# Fitting a nanobody to a helix-turn-helix protein

How do you grip a surface where oily side chains sit among lysines and arginines? Hydrophobic groups gain from being buried, while charges pay for leaving water unless they find a partner. That is the problem posed by this site on an HTH domain-containing protein from a Bacteroidales bacterium.

Target: MPGLKYINRLSQLDRLIKFQCTGTSKDLASKLGISERQLFYYLSDLRELGADIRFNLFKKTYEYVKDYELHFF

Starting nanobody: QVQLVESGGGLVQAGDSLRLSCAASGRTPDFDAMGWFRQAPGKERERVASIDLGDGSTDYADSVKGRFTISRDNAKRTLYLQMNTLKPEDTAVYYCAAADLNYGTYWGQGTQVTVSS

Folding the sequences together gives this model.
């Protein structure tokens, strides 16, 4: 089972994506205090949870393609 | 403890302008991001505009680019959405939202904007 730190990181990521305030993968990893490799694992996990996430090259941000609600219960 | 309160909604004609305001009350930390979201009947909530409070950069949904402007009054700690050239498809409940990376996302109760043709 994922630990509390993992859940908190995933929630932080969700918040930034929802507001489209992530920046590039490097910027986002820096905001979360993790490596880019760790970030890609979190992004992969969000996609596995049903999120449709893309990187918008013009806006330089990750975004949900359609509305998504992160739930842990 | 943090509450976001929207105001400025109403019924207007197509082509009109409105300015929405969002005031934060209570103990307000420095937020990481703020934004406006909207939900029309039978549709999913969508982001309208947002501002990164770290670097001040703004972003808009394609449907409102060039018509809407998000801004912040630092002295009043108030977020605004200037909505120009309103269209019937802009009809929705508009929500102010703020994200604190560590404490979560705060949402207002919403303000109705209705644009008649």

All structures here are computed, and each swap's effect is inferred from a model's assessment of the interface, not measured. Numbering runs sequentially along each chain, with no antibody scheme. Swaps are always in the binder, and each mutant is compared with the baseline, the best design so far.

## A99M+Y103T

In CDR3, A99 rests on target F19, while Y103 only grazes target R15. What happens if the first grows and the second shrinks?

Prediction: The modelled interaction gets much stronger, and this mutant becomes the baseline. M99 spans target R15, L16 and F19, while T103 makes no lasting contact. Methionine probably fills space that alanine leaves empty, though neither swap is tested alone.

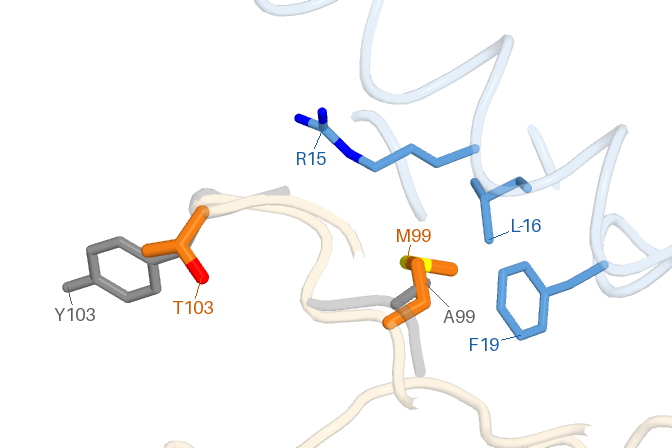
A99M+Y103T beside target R15, L16 and F19, with old side chains gray, new ones orange and target residues blue. Throughout, dashed lines are the polar contacts of just the one model drawn; a bond that most other predictions lack is treated as absent in the text.

## T105I

T105, also in CDR3, lies against target F19. Does trading its hydroxyl for more hydrocarbon matter?

Prediction: The swap is predicted to be neutral, and the baseline stays. I105 reaches target R15 and K18 as well as F19, so wider contact need not bring a gain.

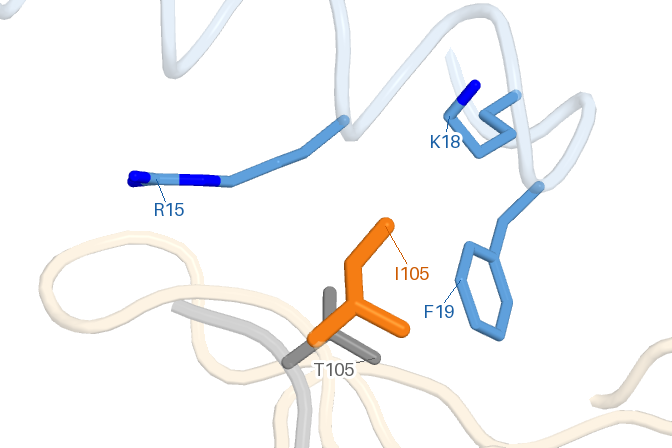
T105I with target R15, K18 and F19.

## M99R

M99 covers target R15, L16 and F19. How does another long side chain, arginine, fare there?

Prediction: It is expected to diminish binding, so methionine stays. The nanobody docks differently, with R99 against target F58, salt-bridged to E63 and near R54. A positive charge plausibly suits the original hydrophobic patch poorly, especially beside target R15.

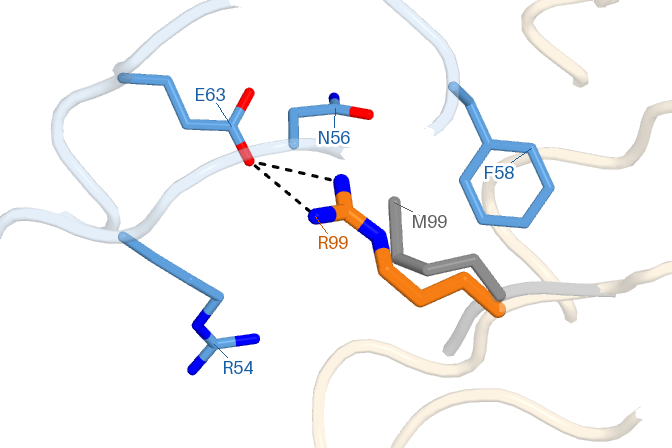
M99R with target R54, N56, F58 and E63, the old binder overlaid on the new pose.

## D100N

D100 in CDR3 only brushes target R15. What does removing its charge do?

Prediction: The modelled interaction is essentially unchanged, and the swap is set aside. N100 is equally peripheral, suggesting that this charge contributes little.

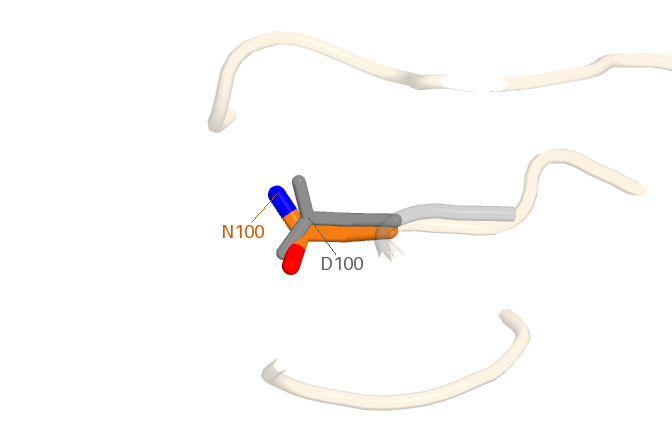
D100N, with no target residue close enough to draw.

## A33T+M99L

A33 in CDR1 touches target F19, and M99 meets target R15, L16 and F19. What if both become branched?

Prediction: The modelled interaction gets weaker, and the baseline holds. Both new residues touch target F19, but L99 misses L16. Binder R47 also loses its contact with target F19 and its hydrogen bond to Q20. Leucine may lack methionine's reach, although threonine could share the blame.

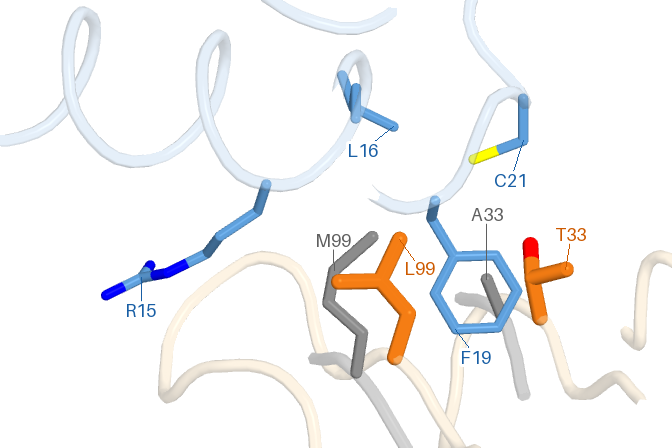
A33T+M99L with target R15, L16, F19 and C21.

## D52S+G104W

D52 in CDR2 forms a salt bridge with target K31, and G104 in CDR3 skims target R15. What do serine and tryptophan bring?

Prediction: The pair is predicted to be strongly deleterious and is dropped. No reliable binding arrangement emerges, so new contacts cannot be read. Losing the bridge, crowding the loop, or both could be responsible.

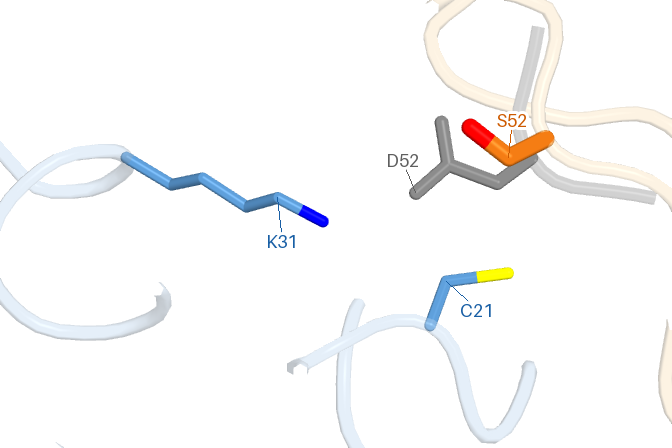
D52S overlaid on the baseline pose, with target C21 and K31.

## L101F

L101 in CDR3 nestles against target Q12 and L16, its backbone hydrogen-bonded to target R15. How does an aromatic ring compare?

Prediction: Phenylalanine is predicted to diminish binding, so leucine remains. F101 keeps those contacts and adds target L32, but binder M99 loses target L16, and binder D52 loses its bridge to target K31. The ring seems to fit at its neighbours' expense.

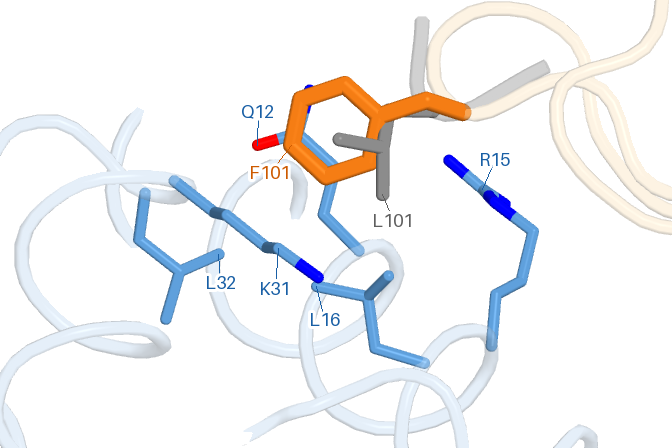
L101F with target Q12, R15, L16, K31 and L32.

## G35S+D52S

G35 in CDR1 scarcely meets target F19, while D52 pairs with target K31. What if both become serine?

Prediction: The modelled interaction gets far weaker, with no convincing placement, and neither swap is kept. A side chain at 35 might crowd target F19, but its effect cannot be separated from that of D52S.

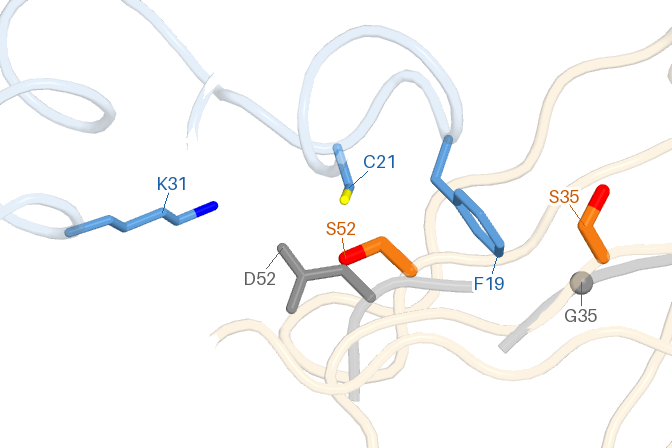
G35S+D52S with target F19, C21 and K31.

## L101P

L101 offers its side chain to target Q12 and L16 and its backbone to target R15. What would proline do?

Prediction: It is expected to diminish binding sharply and is discarded. The complex becomes uncertain. Proline restricts the backbone and lacks an amide hydrogen, so it may disrupt the loop shape behind those contacts.

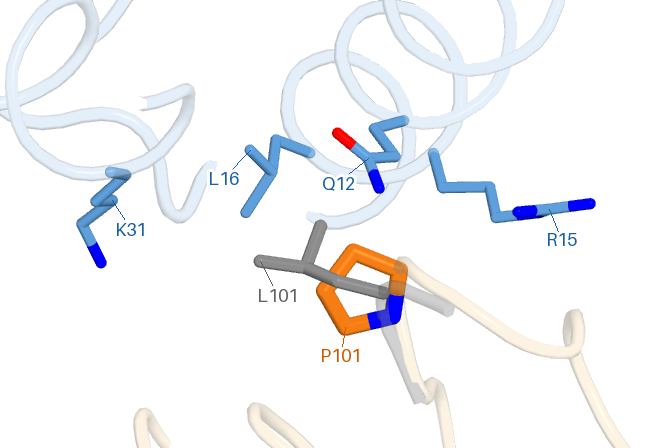
L101P with target Q12, R15, L16 and K31.

## D52L+D59H

In CDR2, D52 and D59 form salt bridges with target K31 and K59, respectively. What follows when both acids go?

Prediction: The combination is predicted to be neutral, leaving the baseline in place. L52 leans on target C21, and H59 grazes target Q20 and C21. Binder E44 gains a hydrogen bond to the backbone of target D67, and binder R45 a bridge to target E69. The original bridges are apparently dispensable or compensated for.

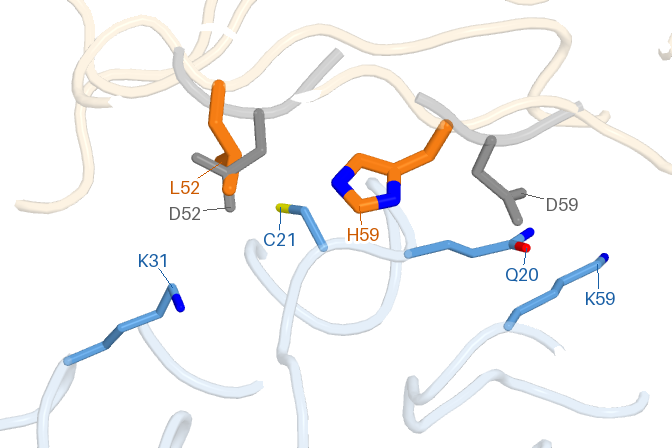
D52L+D59H with target Q20, C21, K31 and K59.

## G104V+T105V

G104 lies at the fringe of target R15, and T105 contacts target F19. How do two valines fare?

Prediction: The modelled interaction gets much weaker, no trustworthy pose appears, and the mutant is dropped. Since position 105 tolerates isoleucine, suspicion falls on 104, where the loop may need glycine's small size or flexibility.

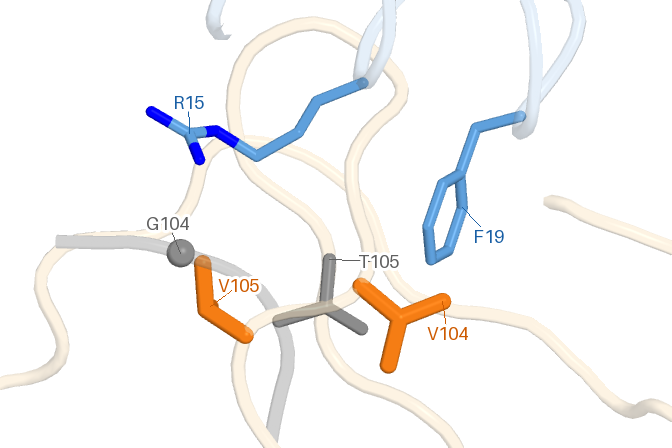
G104V+T105V overlaid on the baseline pose, with target R15 and F19.

## G35L

G35 makes only glancing contact with target F19. What happens with leucine there?

Prediction: This swap is predicted to be highly deleterious, so glycine stays. The nanobody cannot be placed with confidence. Glycine's lack of a side chain may be what leaves room for the target's ring.

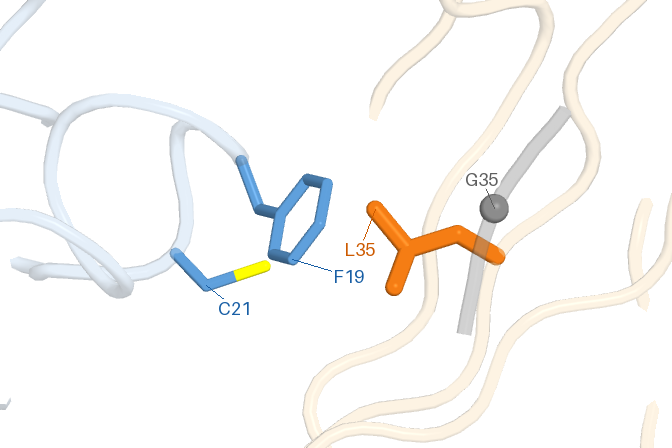
G35L with target F19 and C21.

## D32Y+T105I

D32 in CDR1 has no consistent partner, and T105 sits on target F19. What if tyrosine accompanies isoleucine?

Prediction: Together they are predicted to boost binding, and both enter the baseline. Y32 lies against target L16 and C21 and hydrogen-bonds to K31, while I105 again covers target R15, K18 and F19. Binder E44 and R45 gain polar contacts with target D67. Because T105I alone is neutral, tyrosine probably makes the difference by extending hydrophobic coverage, perhaps with isoleucine's help.

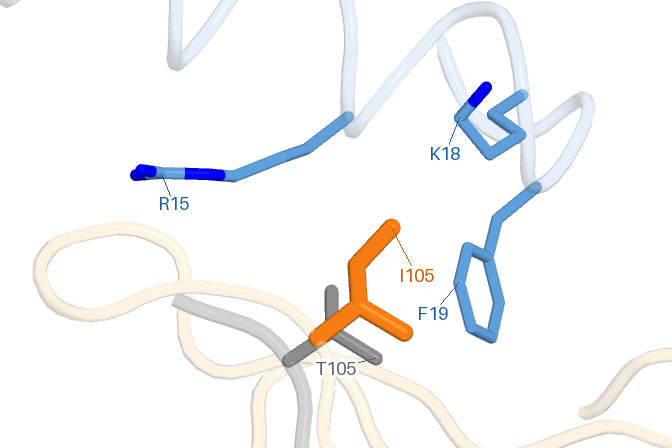
The T105I swap of this pair, with target R15, K18 and F19.

## L101F+G104N

L101 engages target Q12, R15 and L16, whereas G104 hardly reaches R15. What do phenylalanine and asparagine do together?

Prediction: They are expected to diminish binding greatly, and neither is retained. No dependable complex forms in the model. L101F is already unfavorable on the earlier baseline, and losing glycine plausibly compounds the cost.

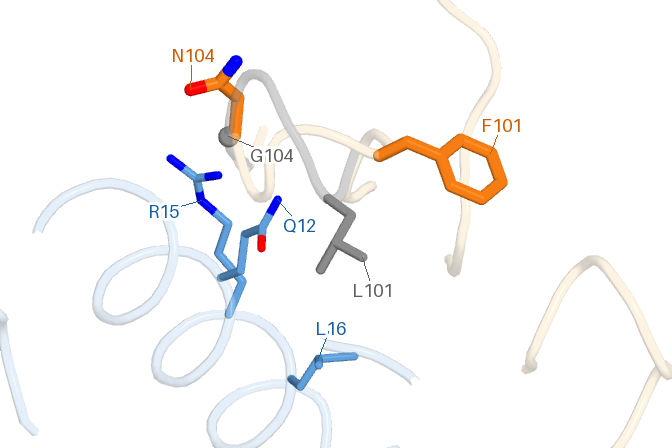
L101F+G104N overlaid on the baseline pose, with target Q12, R15 and L16.

## Y32R+S50L

Y32 contacts target L16, C21 and K31, and S50 in CDR2 hydrogen-bonds to the backbone of target F19. What if one gains charge and the other turns hydrophobic?

Prediction: The modelled interaction stays about level, and the baseline is unchanged. R32 lies against target K31 despite their like charges, while L50 covers target F19 and C21. Leucine's packing may offset the loss of tyrosine's.

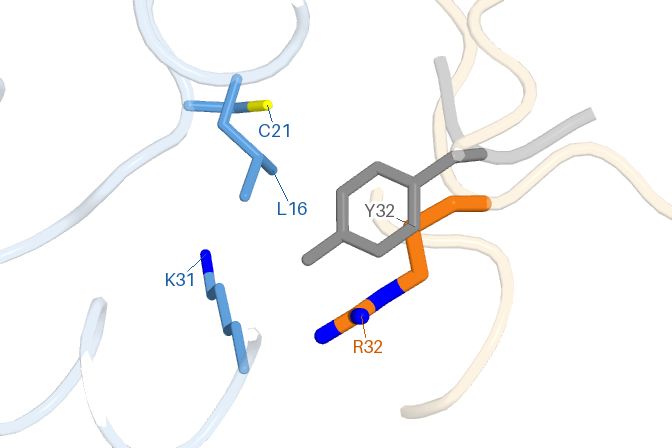
Y32R with target L16, C21 and K31.

## D59G

Binder D59 presses against target K59 in a salt bridge. What does removing its side chain do?

Prediction: The swap is predicted to be beneficial and joins the baseline. G59 has no persistent contact, binder Y60 loses its backbone hydrogen bond to target K59, and binder R47 leaves target F19. These losses do not explain the gain.

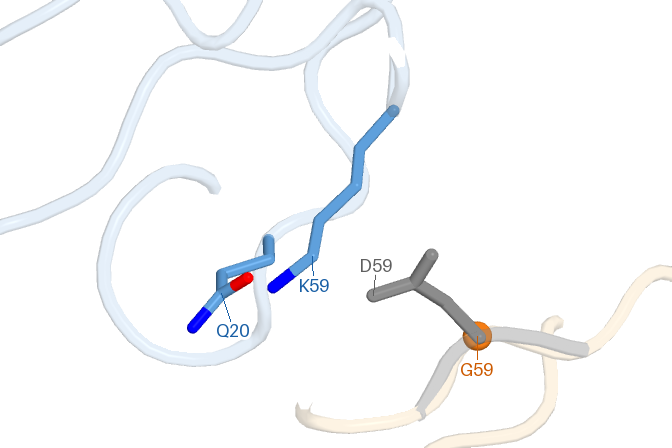
D59G with target Q20 and K59.

## S50L+A98W

S50 bonds to the backbone of target F19, a residue that A98 in CDR3 just brushes. What comes of enlarging both?

Prediction: The modelled interaction gets far weaker, with no credible docking, and the pair is rejected. S50L is tolerated alongside Y32R, so the bulky tryptophan is the likelier cause, perhaps distorting the base of CDR3.

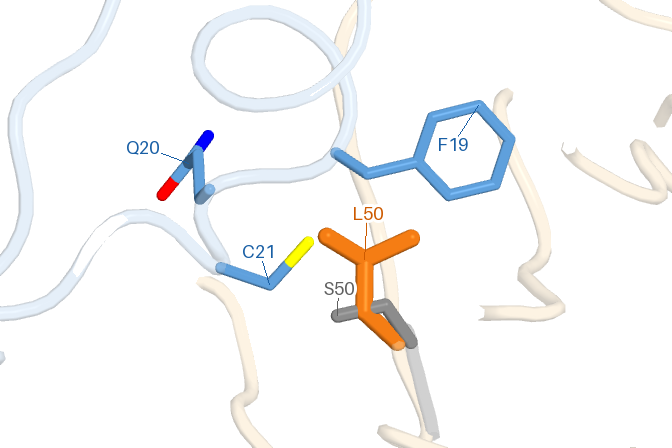
S50L overlaid on the baseline pose, with target F19, Q20 and C21.

## D32Y+D59G+A99M+Y103T+T105I

The best design carries these swaps and is predicted to bind far more strongly than the starting nanobody, with a confidently modelled interface.

Final nanobody: QVQLVESGGGLVQAGDSLRLSCAASGRTPDFYAMGWFRQAPGKERERVASIDLGDGSTGYADSVKGRFTISRDNAKRTLYLQMNTLKPEDTAVYYCAAMDLNTGIYWGQGTQVTVSS

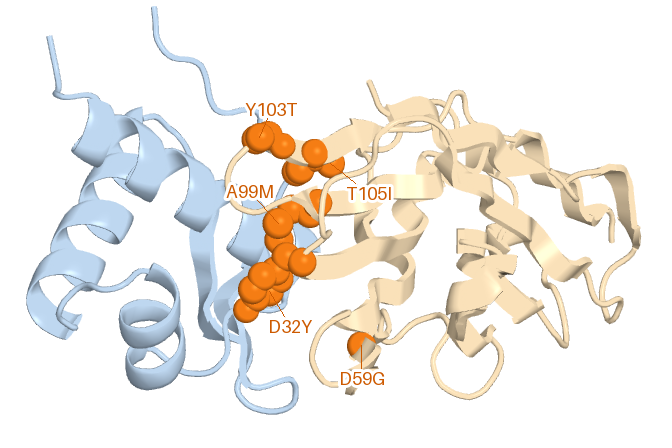
The final complex, with the target pale blue, the binder pale orange and side chains changed from the start as orange spheres.

So what does this target want? The predictions favor a hydrophobic cover over target L16 and F19 and the neighbouring stems of R15 and K18. The binder supplies it with flexible methionine at 99, leucine at 101 and tyrosine at 32, supported by F37, A97 and I105. Polar contacts line the rim: binder N102 with target Q12, the CDR3 backbone with target R15, binder S50 with the backbone of target F19, binder R47 with target Q20, and binder R45 with target D67 and E69.

Not every lysine seems to need an acid, since glycine is favored over aspartate at binder position 59. The predictions also favor keeping glycine at binder positions 35 and 104 and a small residue at 98, though the evidence for 104 and 98 comes only from paired swaps. They argue against arginine at 99 and against phenylalanine or proline at 101.